The binder covers a largely helical surface of Structural protein P5 from Rikenellaceae, along with neighbouring loops. It is a nanobody, whose three variable loops (CDR1, CDR2 and CDR3) rise from a conserved framework. All structures and binding effects described here come from computation; none is measured at the bench.

Target sequence, possibly a single domain: MSRGLDNNNPGNIRRSKVNYKGELHPSNDAAFKQFTSIEWGYRAMFILLDVYQRKYGLNTLRGMISRYAPPVENATDAYVHAVSDMTGIYPDEIIDTRDESTMVPMVAAMSRVENGVAASLADVRRGWALTGFDV

Starting nanobody: QVQLVESGGGLVQAGGSLRLSCVVSGSVTDVKAMGWYRQAPGKQRELVAAIFSSGFIHYVDSVKGRFTISKDNAKKTVYLQMNSLKPEDTADYFCNLSLTHLEEGEVWGQGTQVTVSS

A model of the two together, with the target as the first chain:
Amino acid sequence: MSRGLDNNNPGNIRRSKVNYKGELHPSNDAAFKQFTSIEWGYRAMFILLDVYQRKYGLNTLRGMISRYAPPVENATDAYVHAVSDMTGIYPDEIIDTRDESTMVPMVAAMSRVENGVAASLADVRRGWALTGFDV
Amino acid sequence: QVQLVESGGGLVQAGGSLRLSCVVSGSVTDVKAMGWYRQAPGKQRELVAAIFSSGFIHYVDSVKGRFTISKDNAKKTVYLQMNSLKPEDTADYFCNLSLTHLEEGEVWGQGTQVTVSS
């Protein structure tokens, strides 16, 4: 399994002062957070991207991926193209991080880039359910 | 210091094949992705293919099924096998190495010219 999947952290979210529900303390990984189970790791990705929109005004796939990945042209550009191709979301299309039909495919695609294997949609959807964003 | 040296470009007839190589020299840590870009005269540089440290590979639509990116970690080399070449593939091809995490870092090679004649 990839490092991200071993940590139940499919988004490879780095250690920080920000704590997410389901996070293990301490993480057994020196650089990355670790979660109790994979669905908590997916939930953390949805929450992180929602913060990007609410706090930083990032409203596009390109904007979110550019902040999520280090600002390195090849890796960021390739990541944006990959997620766009997998989801059908154009890089500069306005998206809503509270829309399940948009964000579940986006997070699943990001998980595939980060871990090299397809995400379980069931696990991704369980992570979405844990956000509480549904009405 | 990290350097990238591309090779394998040249002139080829449409339908032909070329294999590009990109050799990485110097000390390299925390690689996120390696990839190939191309730039035709008067056009913007565009992504062709990338291979992430996770093993995930991405191709742009125009080259899917024709080009294959691969790497040899022991030789510190990334390859682009280009099959079924078309005149629109004519461009300068550049290797790129992207470093991970908190440090901004890209390394570009000097490029290698690919010319596809009809």

Numbering runs sequentially along each chain rather than following an antibody scheme. Residues belong to the binder unless marked as the target's. Each variant is made from, and compared with, the best design so far, called the incumbent.

## Variant 1: position 58

Q: What does His58Tyr do in CDR2?

A: It outperforms the starting design in silico and becomes the incumbent. Histidine lies against the target's helical His81, Ala82 and Asp85. Tyrosine still covers the first two and hydrogen-bonds to Asp85, so the gain plausibly comes from adding a hydroxyl while keeping a ring.

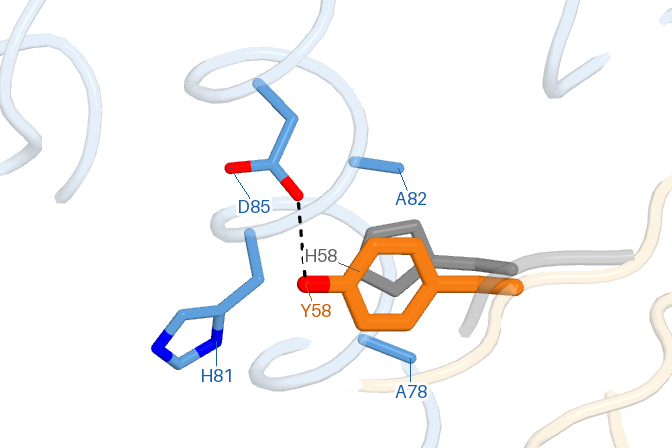
His58Tyr near target His81, Ala82 and Asp85, with the old side chain gray, the new one orange and target residues blue. Only one of the repeated predictions is pictured each time, with dashes for its possible hydrogen bonds; the discussion ignores those that don't recur across predictions.

## Variant 2: position 101

Q: How does His101Glu in CDR3 fare?

A: The calculation disfavors it, and the incumbent stays. Histidine has no steady contact to lose, yet with glutamate the complex cannot be modelled reliably. The contacts leave this unexplained.

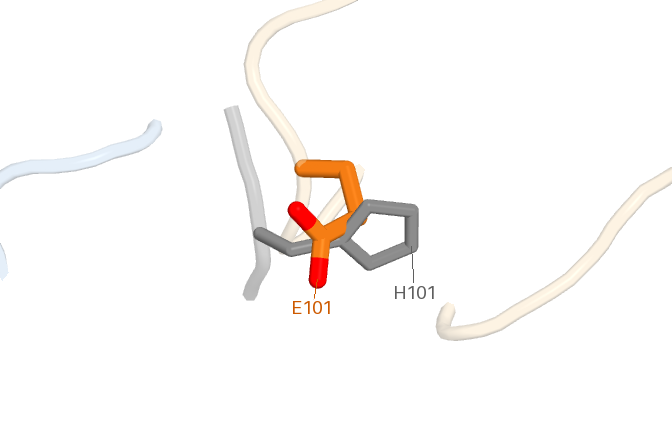
His101Glu, with no target residue near enough to draw.

## Variant 3: positions 32 and 98

Q: What follows from Lys32Phe/Ser98Ala, in CDR1 and CDR3?

A: Predicted affinity increases, and both are kept. Position 32 trades a salt bridge with target Glu114 for packing against target Pro70, Ala75 and Tyr79. Ala98 touches target Val72 as serine does, and Tyr58 settles against target Asp85. Burying this nonpolar patch may be worth more than the ion pair, though neither replacement is tested alone.

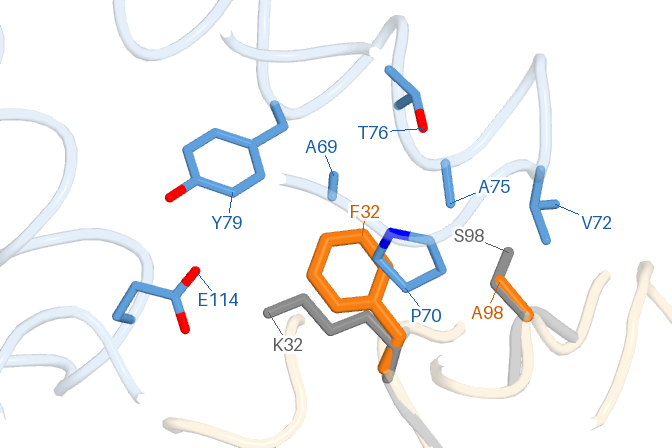
Lys32Phe/Ser98Ala among target Pro70, Val72, Ala75, Tyr79 and Glu114.

## Variant 4: positions 54 and 58

Q: How does CDR2 respond to Ser54Trp/Tyr58Thr?

A: The pair is predicted to be severely damaging and is dropped. In the incumbent, Ser54 hydrogen-bonds to the backbone of target Val113 and touches target Asn115, while Tyr58 bonds to target Asp85. The variant has no trustworthy placement. Tryptophan may crowd its site, or threonine may fall short of the helix; the two cannot be separated.

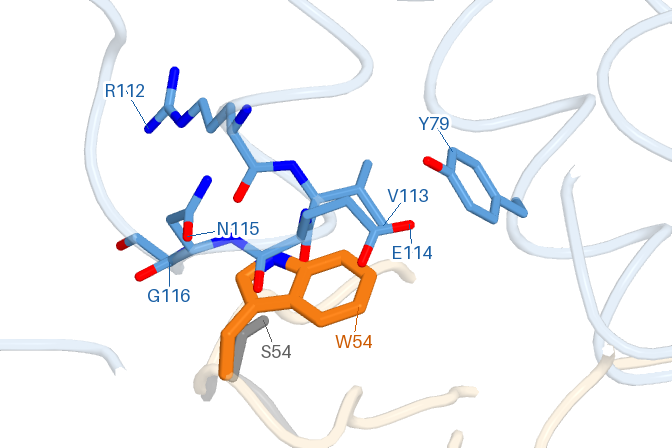
Ser54Trp, laid onto the earlier design's pose, near target Val113, Glu114 and Asn115.

## Variant 5: position 105

Q: What is the effect of Gly105Arg in CDR3?

A: The calculation favors it, making it the incumbent. Glycine and arginine alike only graze target Val72, but neighbouring Glu104 now meets target Pro71. The benefit may be indirect, since replacing a flexible glycine can restrict a loop's shape.

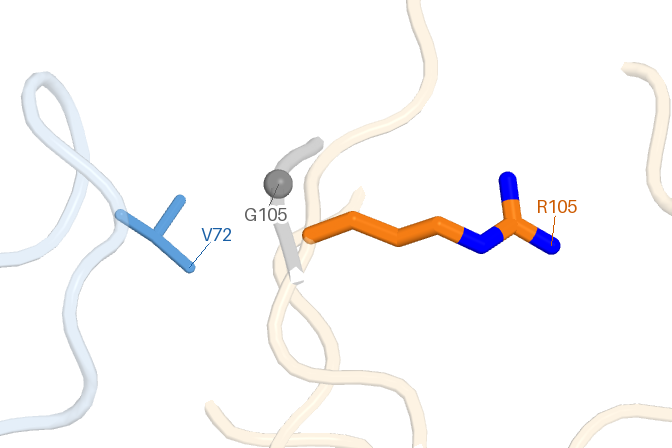
Gly105Arg beside target Val72.

## Variant 6: position 52

Q: What happens with Phe52Ile in CDR2?

A: Predicted affinity decreases sharply, so phenylalanine stays. Its ring rests on target Ala78, Tyr79 and Val113, whereas the isoleucine variant finds no dependable binding position. Isoleucine is also hydrophobic, which suggests that the ring's reach and flat shape matter.

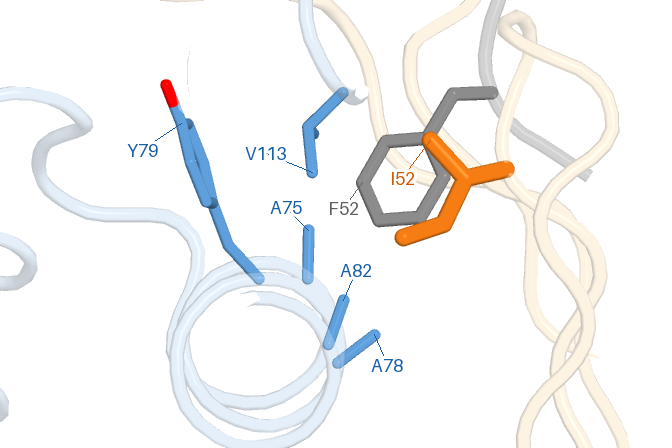
Phe52Ile near target Ala78, Tyr79 and Val113.

## Variant 7: position 54

Q: What does Ser54Asn do in CDR2?

A: It underperforms badly in silico and is discarded. Serine bonds to the backbone of target Val113 and lies against target Glu114 and Asn115. Asparagine can also donate hydrogen bonds, but yields no reliable complex, so the cause is unclear.

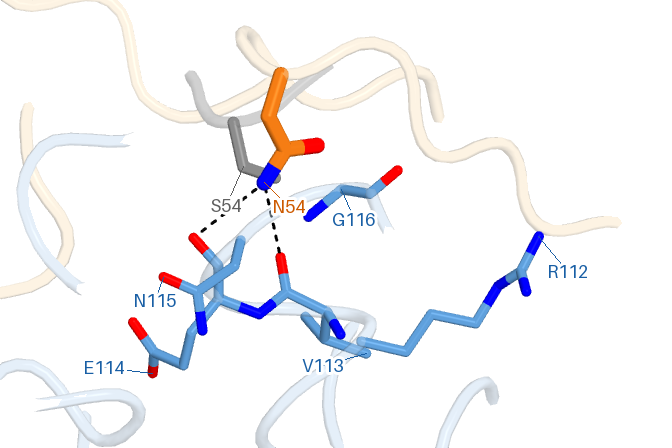
Ser54Asn near target Val113, Glu114 and Asn115.

## Variant 8: position 99

Q: How does Leu99Thr in CDR3 compare?

A: It is predicted to be advantageous and is carried forward. Leucine brushes target Pro70 and Val72, threonine only Val72, and Glu106 gains packing against target Asn74. A smaller, more polar residue may help the loop settle, but these contacts explain little.

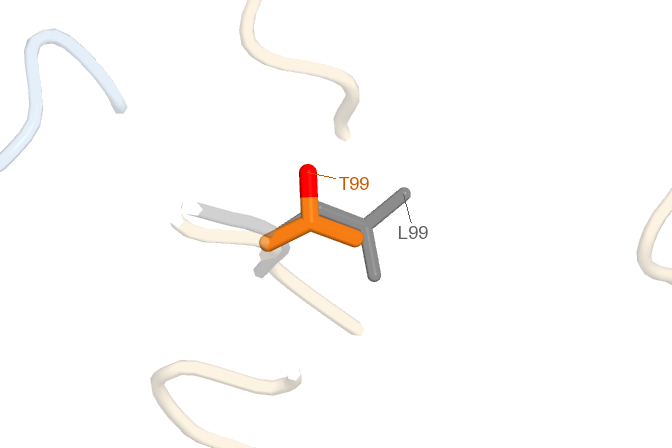
Leu99Thr, with no target residue within drawing range.

## Variant 9: positions 56 and 104

Q: What comes of Phe56Val/Glu104Asp, in CDR2 and CDR3?

A: The pair is predicted to be tolerated without clear gain, so the incumbent stands. Valine retains target Arg112 and Val113 but gives up target Ala82 and Met86. Asp104 forms a salt bridge with target Arg14 and touches target Pro71, where glutamate has no steady partner. Phe52 picks up Ala82, while Tyr58 loses its bond to target Asp85. Gains and losses may cancel.

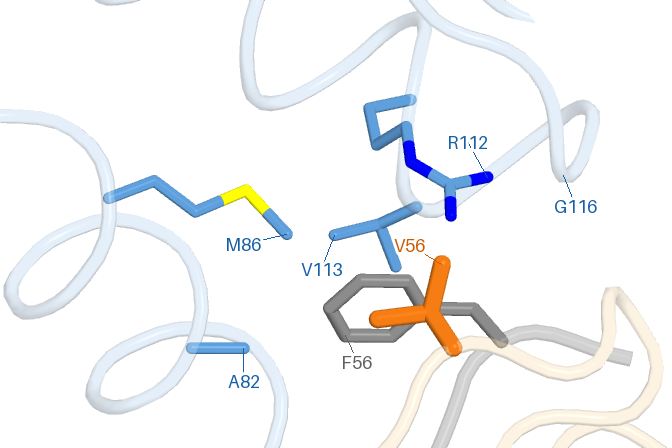
Phe56Val near target Ala82, Met86, Arg112 and Val113.

## Variant 10: position 52

Q: What does the calculation make of Phe52Val?

A: It is strongly disfavored and is not kept. As with isoleucine, no credible complex emerges. Valine is shorter still and probably cannot span target Ala78, Tyr79 and Val113 as the ring does.

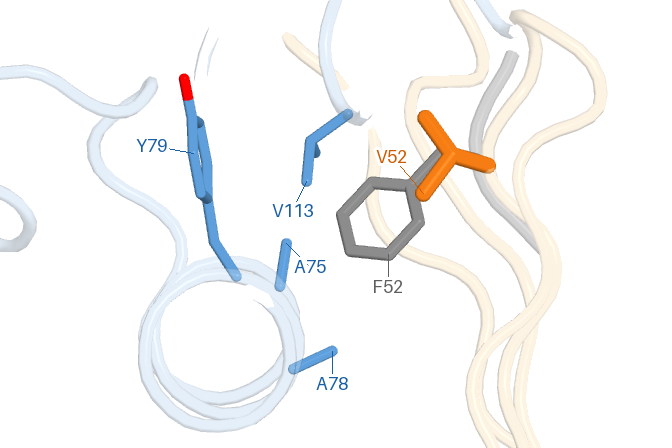
Phe52Val near target Ala78, Tyr79 and Val113.

## Variant 11: positions 29, 32 and 106

Q: How does Thr29Ser/Phe32Lys/Glu106Asp, across CDR1 and CDR3, perform?

A: Predicted affinity decreases steeply, and none is retained. Position 29 has no steady contact either way. Lys32 regains target Glu114 but abandons target Pro70, Ala75 and Tyr79. The shorter Asp106 hydrogen-bonds to the backbone of target Asn74 but loses glutamate's packing on that residue and target Val72. Ala98 gains target Ala75. Lost packing is a likely cause, though no single replacement can be blamed.

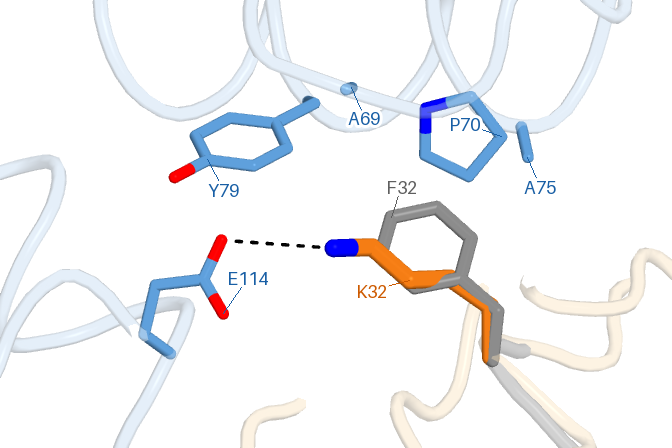
Phe32Lys near target Pro70, Ala75, Tyr79 and Glu114.

## Variant 12: positions 57 and 103

Q: What results from Ile57Ala/Glu103Pro, in CDR2 and CDR3?

A: This variant outperforms the incumbent in silico and succeeds it. Neither position touches the target steadily, before or after, but Arg105 now rests on target Val72. Proline may stiffen CDR3 helpfully, although its share cannot be separated from alanine's.

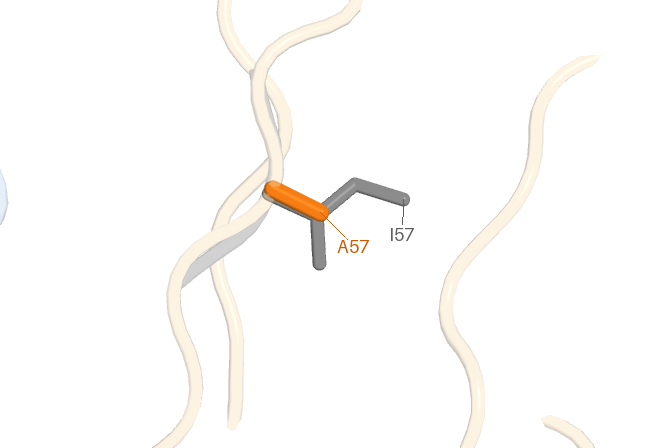
Ile57Ala, with no target residue close enough to show.

## Variant 13: positions 100, 101 and 104

Q: What does Thr100Ser/His101Glu/Glu104Tyr do to CDR3?

A: The calculation favors the combination, and all three are kept. Position 100 gives up a hydrogen bond to target Arg14 and packing on target Pro70, now only skimming both. Previously without steady partners, position 101 forms a salt bridge with Arg14, and position 104 lies against target Pro70 and Pro71. Phe32 adds target Ala69 and Val72, Glu106 bonds to the backbone of target Glu73, and Arg105 leaves Pro71 and Val72.

His101Glu is disfavored on its own in variant 2, so its value seems to depend on the surrounding sequence.

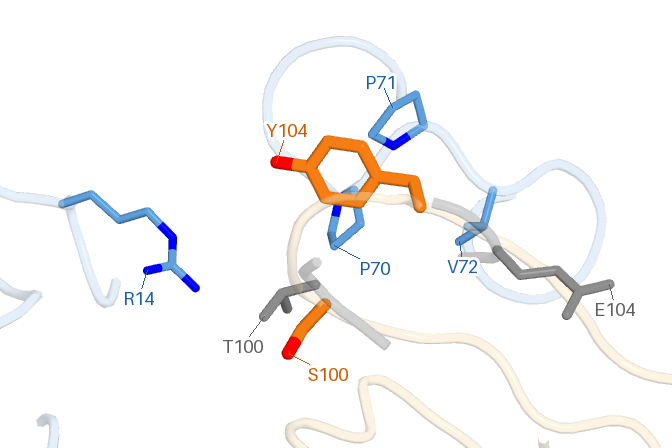
Thr100Ser and Glu104Tyr near target Arg14, Pro70, Pro71 and Val72.

## Variant 14: position 104

Q: What is the outcome of Tyr104Lys?

A: It underperforms in silico, so tyrosine remains. Lysine makes no steady contact in place of the ring's packing on target Pro70 and Pro71. Also lost are Phe32's contact with target Val72, Glu101's salt bridge with target Arg14 and Glu106's bond to target Glu73. Aromatic rings stack well on prolines, and this one may steady the surrounding interface.

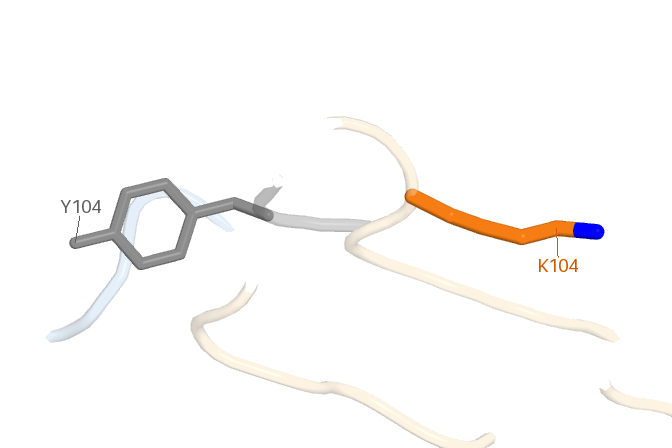
Tyr104Lys, with the old binder laid onto the new pose and no target residue near enough to draw.

## Variant 15: position 54

Q: How does Ser54Lys fare in CDR2?

A: Predicted affinity is about unchanged, and the incumbent keeps serine. Lysine forfeits the backbone bond to target Val113, retains target Asn115 and adds target Ser2 and Glu114. Its flexible chain may find compensating contacts. Neither small size nor that hydrogen bond therefore appears essential, which leaves asparagine's result unexplained.

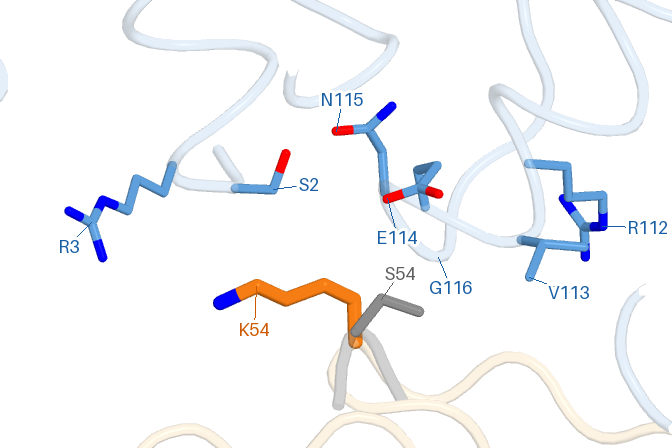
Ser54Lys near target Ser2, Val113, Glu114 and Asn115.

## Variant 16: position 52

Q: What does Phe52Ile do in the present incumbent?

A: It is again predicted to be highly damaging and is rejected. This time a complex can be modelled, in which isoleucine scarcely reaches target Ala78 and Val113 and misses target Tyr79. Phe32 loses target Ala69 and Val72, Glu101 loses its salt bridge, and Glu106 nears the like-charged target Glu73. New contacts from Phe56 to target Ala82 and Asn96 to target Asn74 apparently cannot make up for the missing ring.

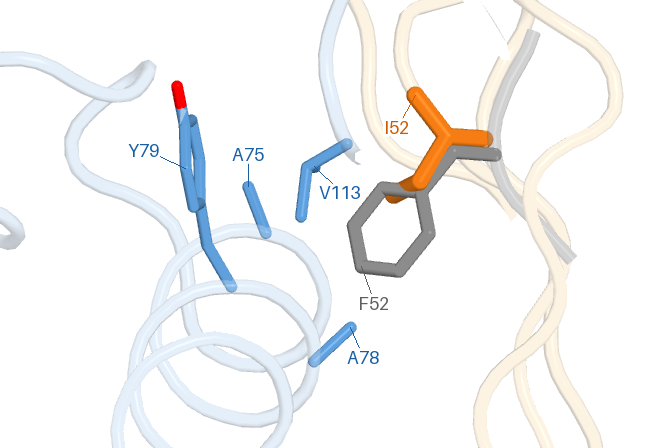
Phe52Ile beside target Ala75, Ala78, Tyr79 and Val113.

## The final design and what the target prefers

Variant 13 is the best overall, far outperforming the start in silico with a confidently modelled interface. It carries Lys32Phe/Ile57Ala/His58Tyr/Ser98Ala/Leu99Thr/Thr100Ser/His101Glu/Glu103Pro/Glu104Tyr/Gly105Arg.

Final nanobody: QVQLVESGGGLVQAGGSLRLSCVVSGSVTDVFAMGWYRQAPGKQRELVAAIFSSGFAYYVDSVKGRFTISKDNAKKTVYLQMNSLKPEDTADYFCNLATSELPYREVWGQGTQVTVSS

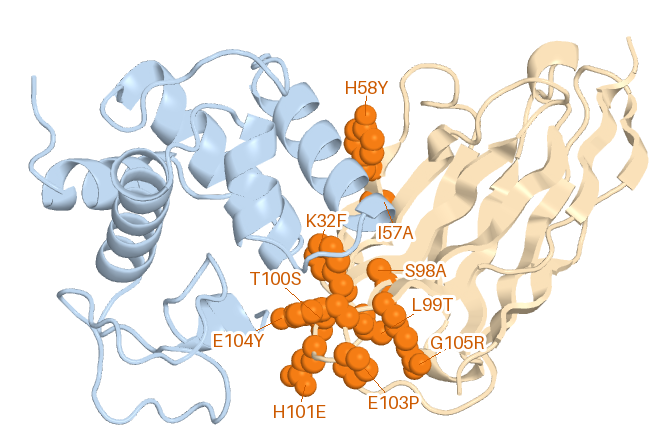
The whole final complex, with the target pale blue, the binder pale orange and side chains that differ from the start as orange spheres.

The predictions favor aromatic side chains at the main contacts: Phe52 on target Ala78, Tyr79 and Val113; Tyr58 along the helix, bonded to target Asp85; and Tyr104 on the target's prolines. Phe32 suits the nonpolar patch around target Pro70, Ala75 and Tyr79, though it is only ever changed in combination.

Polar contacts surround these rings. Glu101 pairs with target Arg14 in the remodelled CDR3, framework Lys64 pairs with target Asp85, and Glu106 hydrogen-bonds to the target backbone from Glu73 to Ala75. Framework Tyr37 and Trp108 flank target Asn74. Position 54 accepts serine or lysine, and valine at 56 is tolerated alongside Asp104. Residues with little direct contact also count, as Thr99 and Arg105 suggest.

The calculations argue most strongly against isoleucine or valine at 52, asparagine at 54, and the combinations Ser54Trp/Tyr58Thr and Thr29Ser/Phe32Lys/Glu106Asp. They also disfavor lysine in place of the ring at 104.